Side-chain changes in a minibinder against a bacterial surface antigen domain

The target was a bacterial surface antigen (D15) domain-containing protein from Porphyromonadaceae, and the sequence used may be a single domain of it. The site was a largely hydrophobic stretch of beta strands, bordered by loops carrying both polar and aromatic side chains. All structures and outcomes here were computed, and none was tested by experiment.

Target sequence: MKLSGASYNETKTMFGVPFAQFAKAALDLRYSYRISRKSTLATHFATGAIYPYGNATTAPYIEQFYVGGANSIRAFTVRSIGPGRYRASEESAYSFMDRVGEFKLEANVEYRSRLFGNCYGALFVDAGNVWLLRPDSARPGASLREAGSVGGLLDAIAVGTGAGLRYDLSFLVVRFDVGVGLHLPYETTRKGWYNIPRFRDALGFHLAIGYPF

Starting minibinder, 93 residues: SLSPEEQRELMQELARHMAENEGELIFAPDNPEGVELARRLKANPPDDLPMSPEEKALLVELLEITLNIYDFMDDLFNSDEFNAYFGKYFDGR

The predicted pose of the binder on its target:
Amino acid sequence: MKLSGASYNETKTMFGVPFAQFAKAALDLRYSYRISRKSTLATHFATGAIYPYGNATTAPYIEQFYVGGANSIRAFTVRSIGPGRYRASEESAYSFMDRVGEFKLEANVEYRSRLFGNCYGALFVDAGNVWLLRPDSARPGASLREAGSVGGLLDAIAVGTGAGLRYDLSFLVVRFDVGVGLHLPYETTRKGWYNIPRFRDALGFHLAIGYPF
Amino acid sequence: SLSPEEQRELMQELARHMAENEGELIFAPDNPEGVELARRLKANPPDDLPMSPEEKALLVELLEITLNIYDFMDDLFNSDEFNAYFGKYFDGR
Repeated sequence: MKLSGASYNETKTMFGVPFAQFAKAALDLRYSYRISRKSTLATHFATGAIYPYGNATTAPYIEQFYVGGANSIRAFTVRSIGPGRYRASEESAYSFMDRVGEFKLEANVEYRSRLFGNCYGALFVDAGNVWLLRPDSARPGASLREAGSVGGLLDAIAVGTGAGLRYDLSFLVVRFDVGVGLHLPYETTRKGWYNIPRFRDALGFHLAIGYPF
Repeated sequence: SLSPEEQRELMQELARHMAENEGELIFAPDNPEGVELARRLKANPPDDLPMSPEEKALLVELLEITLNIYDFMDDLFNSDEFNAYFGKYFDGR
């Protein structure tokens, strides 16, 4: 099966050697596969790591990874997931500072189909999380070491799904998405893999206008 | 109307927002900056946009329509009627 045939094959690699005694590497892969004349399967995989070394015990906050939001896991808010299985207080004004990590996994799969003219429909699945490399007593469950197994790692991956519309105006694209959460990486009051207590707790929508600069 | 410095500040904030969001202006409840920037941009389109007058007018119209749709969808998804109808299938009480 050919992975290319559309204009969307991109591969990105980034490396840094910082004065603050950390090393950072990230990979962002985007592939589109044409299924038919009107439909495309778009895939995205992102991963990265920051390793503090020398006297540093954690990477700087500004350099750490996060997931969530309109371009990530569309069912969940920006910086609302992780690290790992850690659950931050939603009422703290500073809780977003807790929800970053030194290691990131993210995968997105989106089926796109032309509906008519310049209007496209989309169905998608988004998954991912971030983790710390070392345990943090203030954030129990946050580290890769605390996952303990492949099963523990997989349970920590947040998952959402949804549908959207795209409208291509040649000089910009208008996008509308609705995301529905399926799995949170921490325990909730609902047992099972689908662990969203109330439907609205993991319901998100967003509109976007892109303008090539 | 905005002063030249205020226009520069708006464009800097917009550029930062779009750089953080893969070149897009985002209208979402969990990203209130994008909605606020969109309202300011609609009300005060800067003179130095690299767009034709026709494209600029279309952008302003699209911002208005998009903001109206956003407000409608935000009201809908937060309404008691919507959540009562759909909540009964997914609540884990």

In the starting design, a short binder strand paired with a target strand through backbone hydrogen bonds, from binder Leu25 and Phe27 to target Ile209 and Leu207. The binder's third helix lay across the target from Phe171 to Phe205, and its fourth helix reached target Phe199. Each variant was built on the current lead, meaning the best design up to that point, and compared with it. Mutated residues always belong to the binder.

The first variant changed leucine 58 to isoleucine in the third helix, where the leucine rested on target Phe171. With this mutation, predicted binding improved greatly, and the variant became the current lead. Ile58 still met Phe171, while binder Glu55 joined it there, Leu63 reached target Ile209, and Glu24 hydrogen-bonded to target Asn71. Binder Phe82 left target Phe199. Moving the side chain's branch point may have let the whole helix settle better.

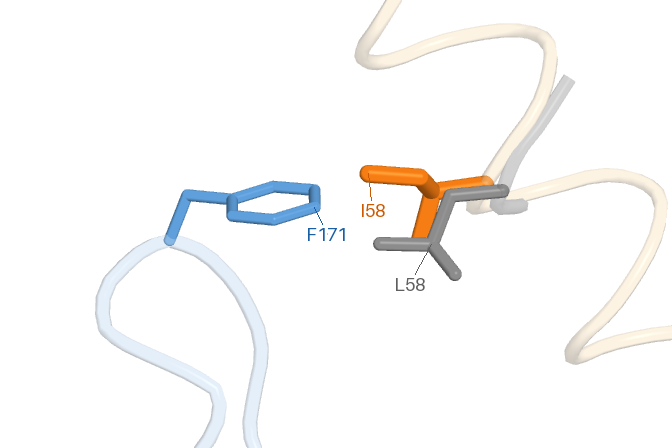
Leucine 58 to isoleucine beside target Phe171, with the old side chain gray, the new one orange and the target blue. In every panel, a dashed line is a polar contact in that particular model; some don't hold up in repeat predictions, and the text doesn't count them.

The next variant changed methionine 18 to tyrosine, aspartate 30 to methionine and phenylalanine 77 to valine. Met18, in the first helix, touched target Phe213. Asp30, in a loop, lay against target Thr77 and Val78 and hydrogen-bonded to the Val78 backbone. Phe77, in the third helix, covered target Val178, Leu203 and Phe205. With these in place, the binder was expected to bind far worse. No reliable pose emerged, so the lost hydrogen-bonding group at 30 and the smaller side chain at 77 were only possible causes.

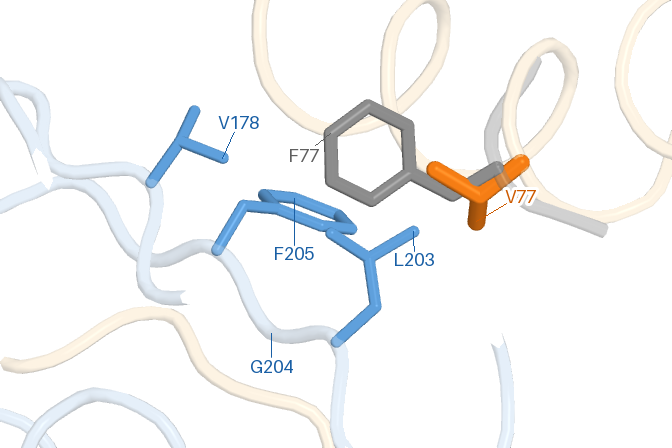
Phenylalanine 77 to valine, overlaid on the earlier pose near target Val178, Leu203 and Phe205.

Glycine 23 to methionine came with leucine 63 to phenylalanine and aspartate 74 to leucine. Gly23, just before the binder's strand, grazed target Ile209, Gly210 and Tyr211, while in the third helix Leu63 met target Ile209 and Asp74 met Phe205. Under these mutations, modelled affinity fell sharply. Phe63 shifted to target Leu207, Met23 and Leu74 found no lasting partner, and binder Pro50 and Met51 lost their hold on target Tyr211. Added bulk may have displaced the binder, though no single mutation could be blamed.

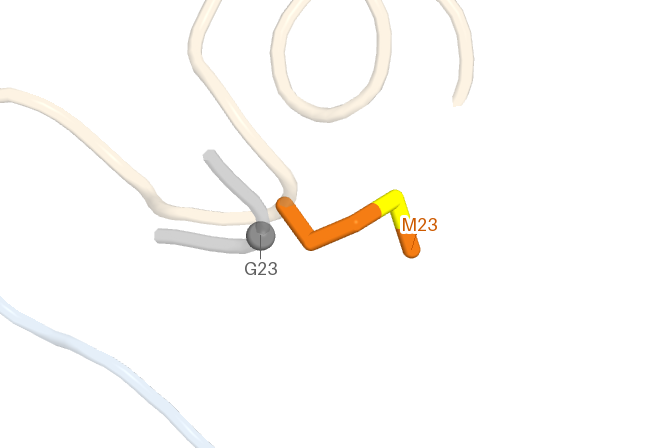
Glycine 23 to methionine, with the earlier binder overlaid on the new pose.

Another variant changed glycine 23 to glutamine, glutamate 24 to valine and proline 50 to phenylalanine. Next to the lightly engaged Gly23, strand residue Glu24 formed a salt bridge with target Arg175, hydrogen-bonded to Asn71 and touched Ala208. Loop residue Pro50 met target Phe213 and bonded through its backbone to Tyr211. In the computational screen, this combination was predicted to weaken binding. Val24 lay along target Ala208 to Gly210, Gln23 made little contact, and Phe50 made none consistently. The lost polar bonds probably contributed.

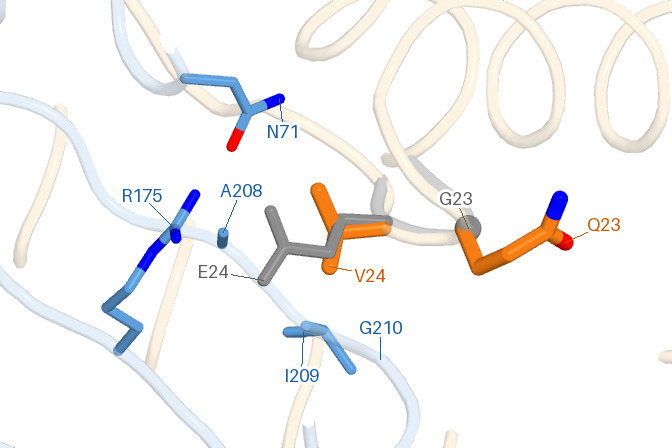
Glutamate 24 to valine and glycine 23 to glutamine, near target Asn71, Arg175 and Ala208 to Gly210.

Aspartate 30 to asparagine was then made alone, at the contact with target Thr77 and the Val78 backbone. With this mutation, predicted binding weakened greatly, and the binder could not be placed with confidence. Asparagine is nearly the same size but swaps a charged oxygen for an amide group, which suggested that the carboxylate itself mattered.

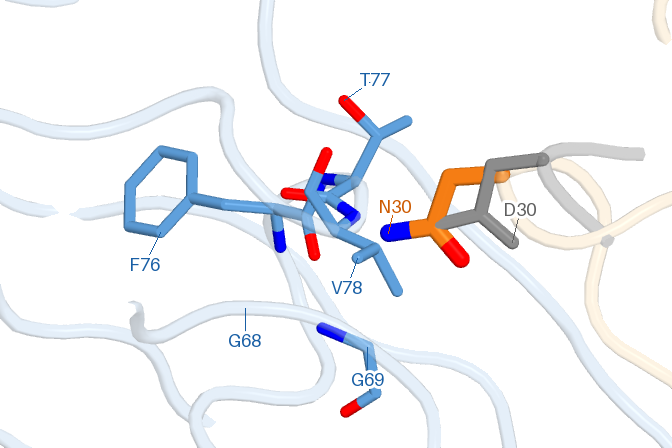
Aspartate 30 to asparagine, overlaid on the earlier pose near target Gly69, Thr77 and Val78.

Methionine 73 to asparagine altered a third-helix residue that lay against target Phe176 and Phe205. With asparagine in place, the binder was expected to bind much worse. Asn73 touched both rings, but binder Glu24, Pro50 and Leu63 lost links to target Asn71, Tyr211 and Ile209, respectively. Burying a polar amide against aromatic rings was probably costly.

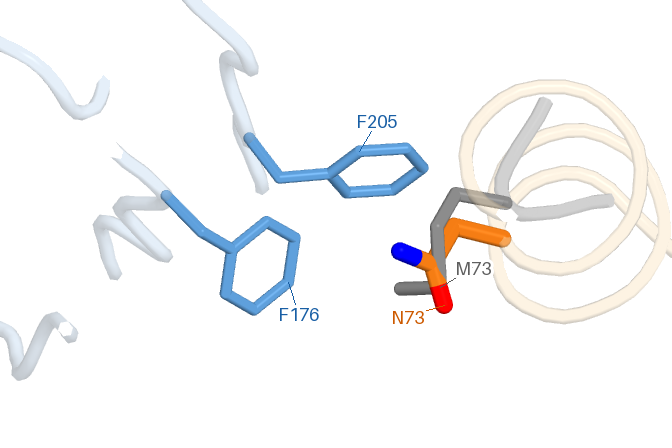
Methionine 73 to asparagine beside target Phe176 and Phe205.

The following variant changed leucine 14 to serine, isoleucine 69 to phenylalanine and phenylalanine 77 to isoleucine. Leu14, in the first helix, touched target Phe213, while Ile69, in the third, touched Leu207, and Phe77 covered the patch around Leu203. Under these mutations, computed affinity dropped steeply. There was no dependable pose to show which had disturbed the hydrophobic fit, if that was the cause.

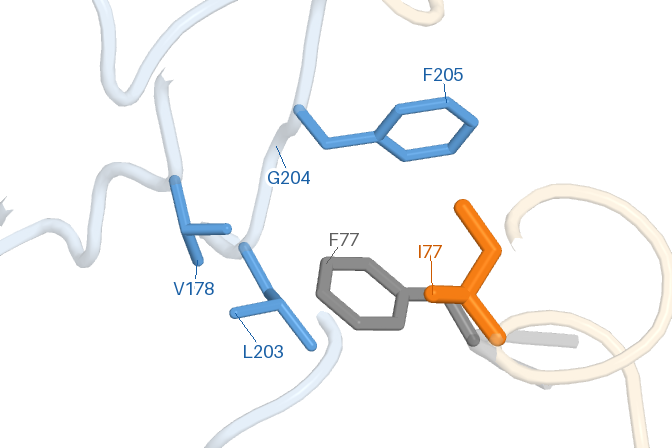
Phenylalanine 77 to isoleucine, overlaid on the earlier pose near target Val178, Leu203 and Phe205.

Leucine 14 to methionine was combined with leucine 25 to valine and aspartate 30 to glutamine. The original residues met target Phe213, the Ile209 backbone, and Thr77 and Val78, respectively. The screen predicted much weaker binding and gave no trustworthy pose. Given the asparagine result, losing Asp30 may have been enough.

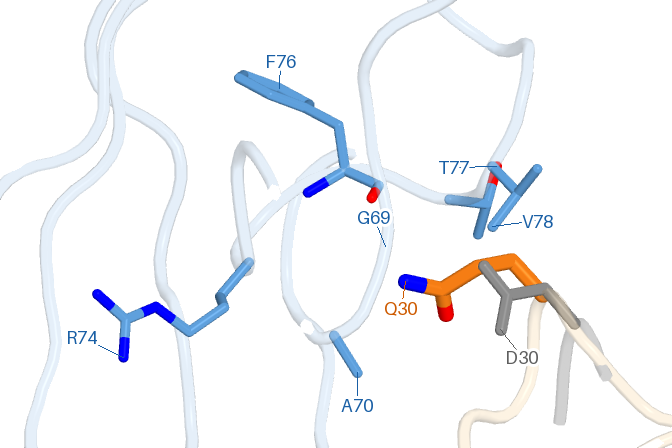
Aspartate 30 to glutamine, overlaid on the earlier pose near target Arg74, Thr77 and Val78.

Leucine 63 to valine shortened a side chain that rested on target Ile209. With valine there, predicted binding weakened greatly, and the binder's placement became uncertain. Valine has less reach and suits a helix less well. Together with the earlier phenylalanine variant, this hinted that leucine's particular shape mattered.

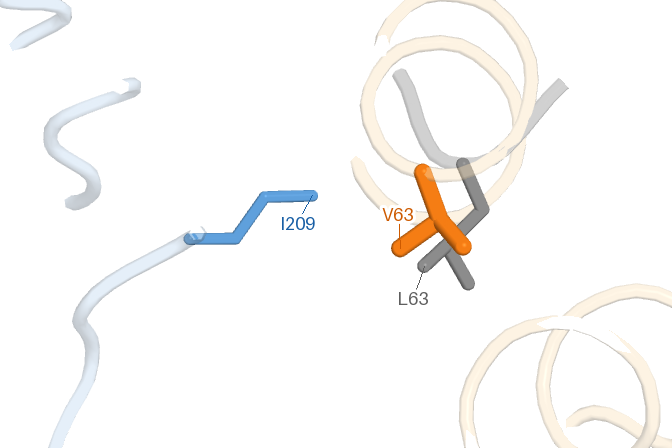
Leucine 63 to valine, overlaid on the earlier pose beside target Ile209.

Next came phenylalanine 27 to leucine, glutamate 55 to arginine and leucine 62 to valine. Phe27 paired with the backbone of target Leu207 and touched Leu207 and Ile209. In the third helix, Glu55 met target Phe171, and Leu62 met Leu169 and Val174. With these in place, the binder was expected to bind better, and all three were carried forward in the current lead. Leu27 kept the pairing and packing with Leu207, Arg55 stayed on Phe171, and Val62 moved to target Leu172 and Ile209. Binder Ile26 gained target Ala208, and Thr66 gained Ile209. The smaller side chains may have allowed a closer fit, but their effects were not separated from that of Arg55.

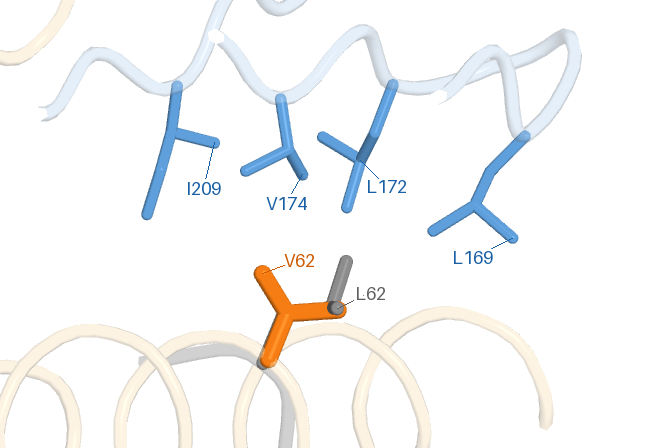
Leucine 62 to valine among target Leu169, Leu172, Val174 and Ile209.

On this new lead, a variant changed asparagine 21 to leucine, isoleucine 58 to phenylalanine and asparagine 78 to aspartate. The backbone of loop residue Asn21 bonded to target Asn71, Ile58 touched Phe171, and Asn78, in the third helix, brushed Arg200. Under these mutations, modelled affinity fell sharply, with no reliable pose. Crowding at 58 was one possibility, since that position had already responded to a subtle change of shape.

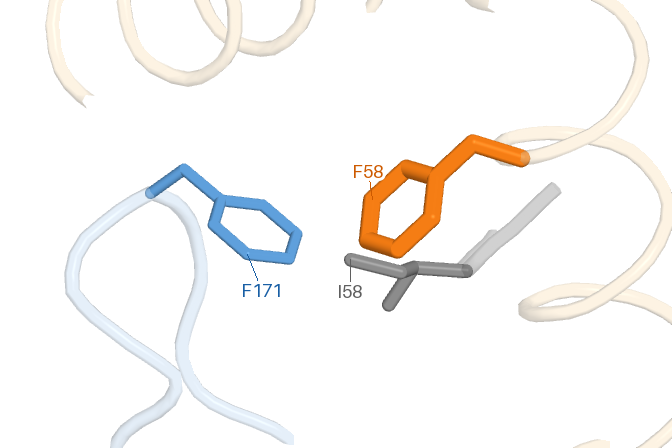
Isoleucine 58 to phenylalanine beside target Phe171.

Methionine 73 to valine returned to the contact with target Phe176 and Phe205. In the screen, it was predicted to leave binding about the same, and it was not kept. Val73 met both rings, while binder Leu59 reached target Phe213 and binder Phe77 and Asn78 gained hydrogen bonds to Arg200. Set beside the asparagine variant, this suggested that hydrophobic character mattered more than length at 73.

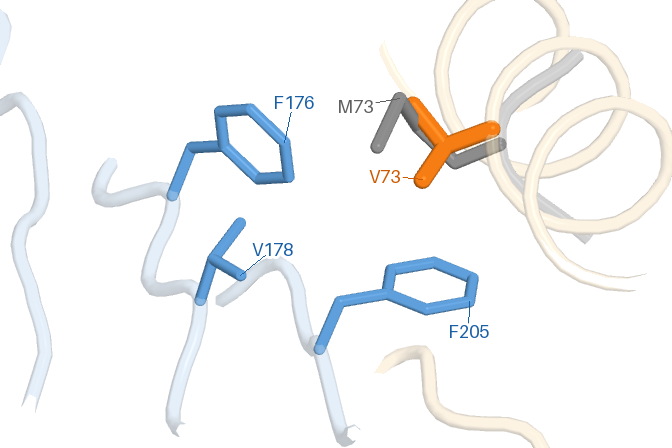
Methionine 73 to valine near target Phe176, Val178 and Phe205.

Phenylalanine 77 to leucine replaced the ring covering target Val178, Leu203 and Phe205. With leucine, predicted binding held roughly steady, and the current lead stood. Leu77 lost Val178, kept the other two, and added packing and a backbone hydrogen bond to target Arg200. An aromatic ring therefore seemed unnecessary here.

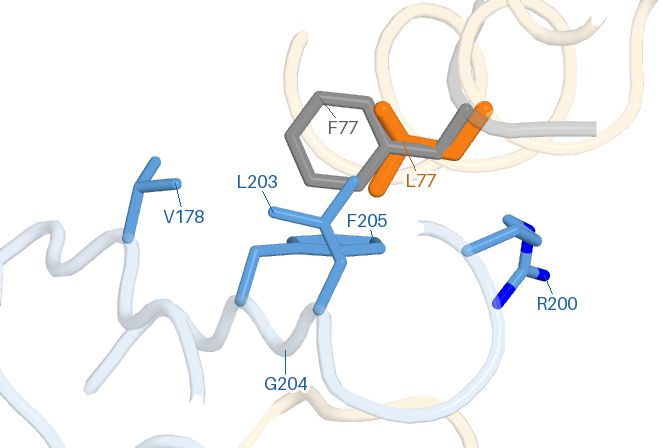
Phenylalanine 77 to leucine among target Val178, Arg200, Leu203 and Phe205.

Glutamate 24 to proline came with aspartate 30 to glycine and glycine 92 to tyrosine. Glu24 held target Asn71 and Arg175, Asp30 held Thr77 and Val78, and Gly92, in the binder's tail, shared a backbone hydrogen bond with target Pro197. With these in place, the binder was expected to bind far worse, and no convincing pose was found. Proline may have distorted the strand, compounding the loss of the carboxylate at 30.

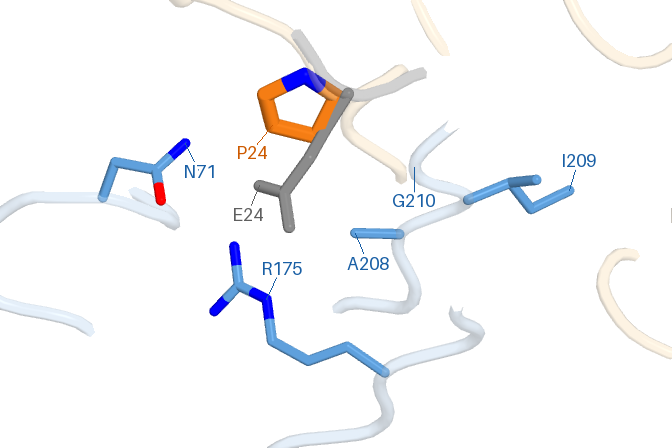
Glutamate 24 to proline, overlaid on the earlier pose near target Asn71, Arg175 and Ala208.

Another variant altered loop residues, changing glycine 23 to alanine, alanine 28 to isoleucine and proline 50 to glutamate. Gly23 skimmed target Ile209 to Tyr211, Ala28 touched His206, and the Pro50 backbone bonded to Tyr211. Under these mutations, computed affinity dropped steeply. The pose was too uncertain for contacts to explain why, although replacing glycine or proline can reshape a loop.

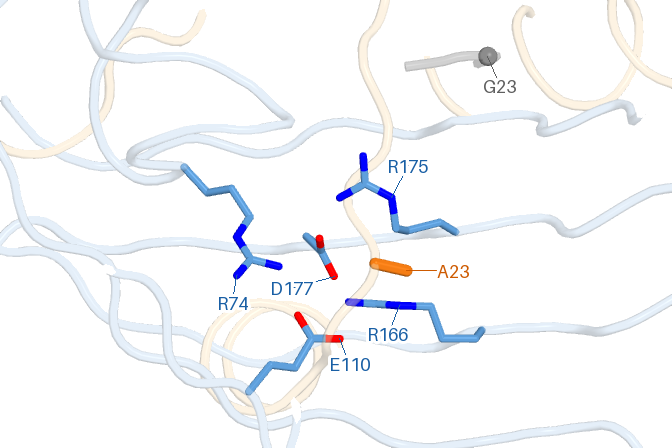
Glycine 23 to alanine, overlaid on the earlier pose with target Arg74, Glu110, Arg166, Arg175 and Asp177.

Glutamate 22 to tyrosine was combined with glutamate 24 to glutamine and phenylalanine 90 to histidine. Glu22 and Glu24 formed salt bridges with target Arg30 and Arg175, respectively. Phe90, in the fourth helix, touched target Phe199 and bonded through its backbone to Arg190. The screen predicted essentially unchanged binding, so the current lead stayed. Both salt bridges disappeared, but Tyr22 lay on target Asn71, Gln24 hydrogen-bonded to Asn71 and Arg175, and His90 met Arg190, Phe199 and the Pro197 backbone. The bridges were apparently either dispensable or compensated for.

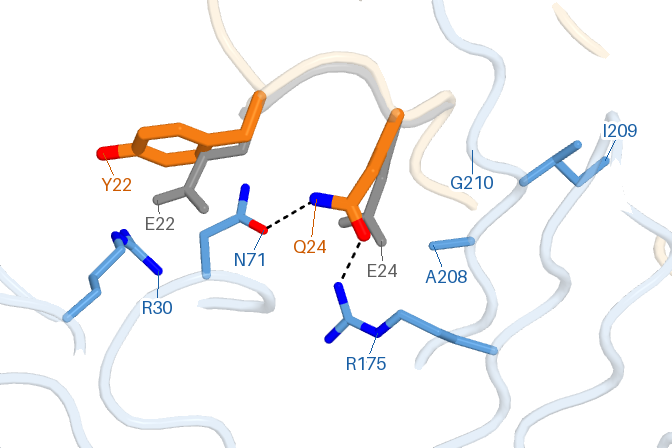
Glutamate 24 to glutamine and glutamate 22 to tyrosine, near target Arg30, Asn71 and Arg175.

Glutamate 24 to glutamine was also made alone, at the contact with target Asn71, Arg175 and Ala208. With this mutation, predicted binding held about steady, and it was not adopted. Gln24 kept all three partners, with a hydrogen bond replacing the salt bridge. Hydrogen bonding without charge seemed sufficient, and neither valine nor proline had offered such a side chain.

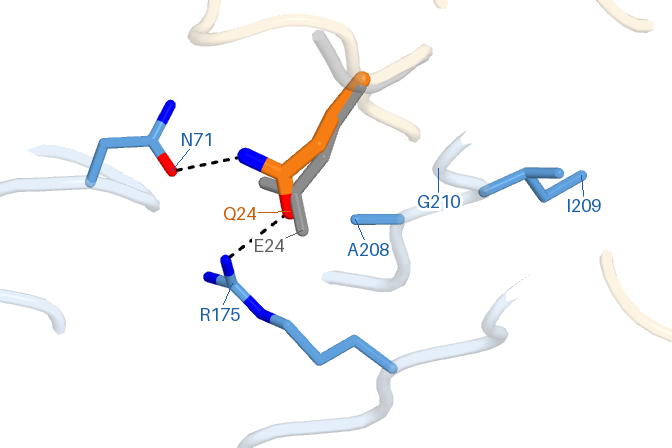
Glutamate 24 to glutamine near target Asn71, Arg175 and Ala208.

Aspartate 91 to phenylalanine changed a tail residue that touched target Arg198 and hydrogen-bonded to the Phe199 backbone. With it in place, the binder was expected to bind about as well, and the current lead was retained. Phe91 lay on target Arg190 instead, while binder Phe77 traded target Val178 for Arg200. Gains and losses may have cancelled.

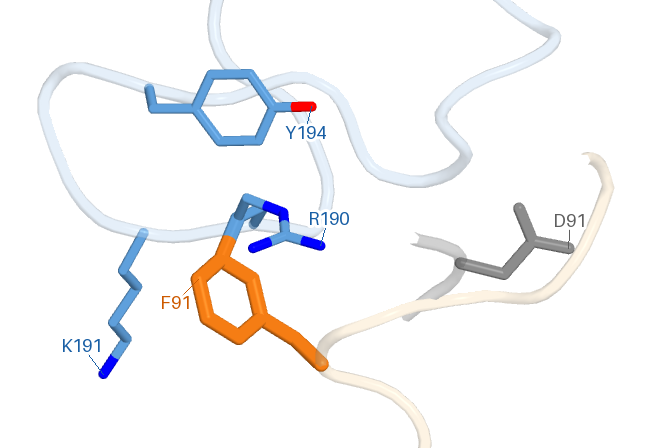
Aspartate 91 to phenylalanine near target Arg190, Lys191 and Tyr194, with the earlier binder overlaid on the new pose.

The best design overall carried leucine 58 to isoleucine, phenylalanine 27 to leucine, glutamate 55 to arginine and leucine 62 to valine. It was predicted to bind far better than the start, and its interface was modelled with confidence.

Final sequence: SLSPEEQRELMQELARHMAENEGELILAPDNPEGVELARRLKANPPDDLPMSPERKAILVEVLEITLNIYDFMDDLFNSDEFNAYFGKYFDGR

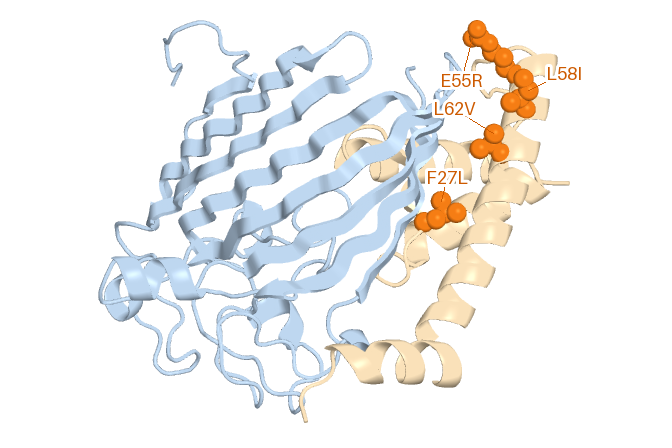
The final complex, with the target pale blue, the binder pale orange and the side chains that differ from the start as orange spheres.

The predictions favored a binder that paired its strand with target Leu207 and Ile209, through positions 25 and 27, and laid a hydrophobic helix face alongside. On that helix they preferred isoleucine at 58 against target Phe171 and leucine at 63 against Ile209. Methionine or valine served at 73, and phenylalanine or leucine at 77, both near target Phe205. Binder Leu27, Arg55 and Val62 were favored as a set. Among polar positions, the predictions favored aspartate at 30 beside the target's Val78 backbone, and accepted glutamate or glutamine at 24 facing Asn71 and Arg175.

The clearest changes to avoid, each isolated by a single mutation, were asparagine at 30, valine at 63 and asparagine at 73. Replacing binder Gly23 or Pro50, or placing valine or proline at 24, phenylalanine at 58, or valine or isoleucine at 77, also accompanied weaker predicted binding, but always alongside other mutations, so those cautions were less certain.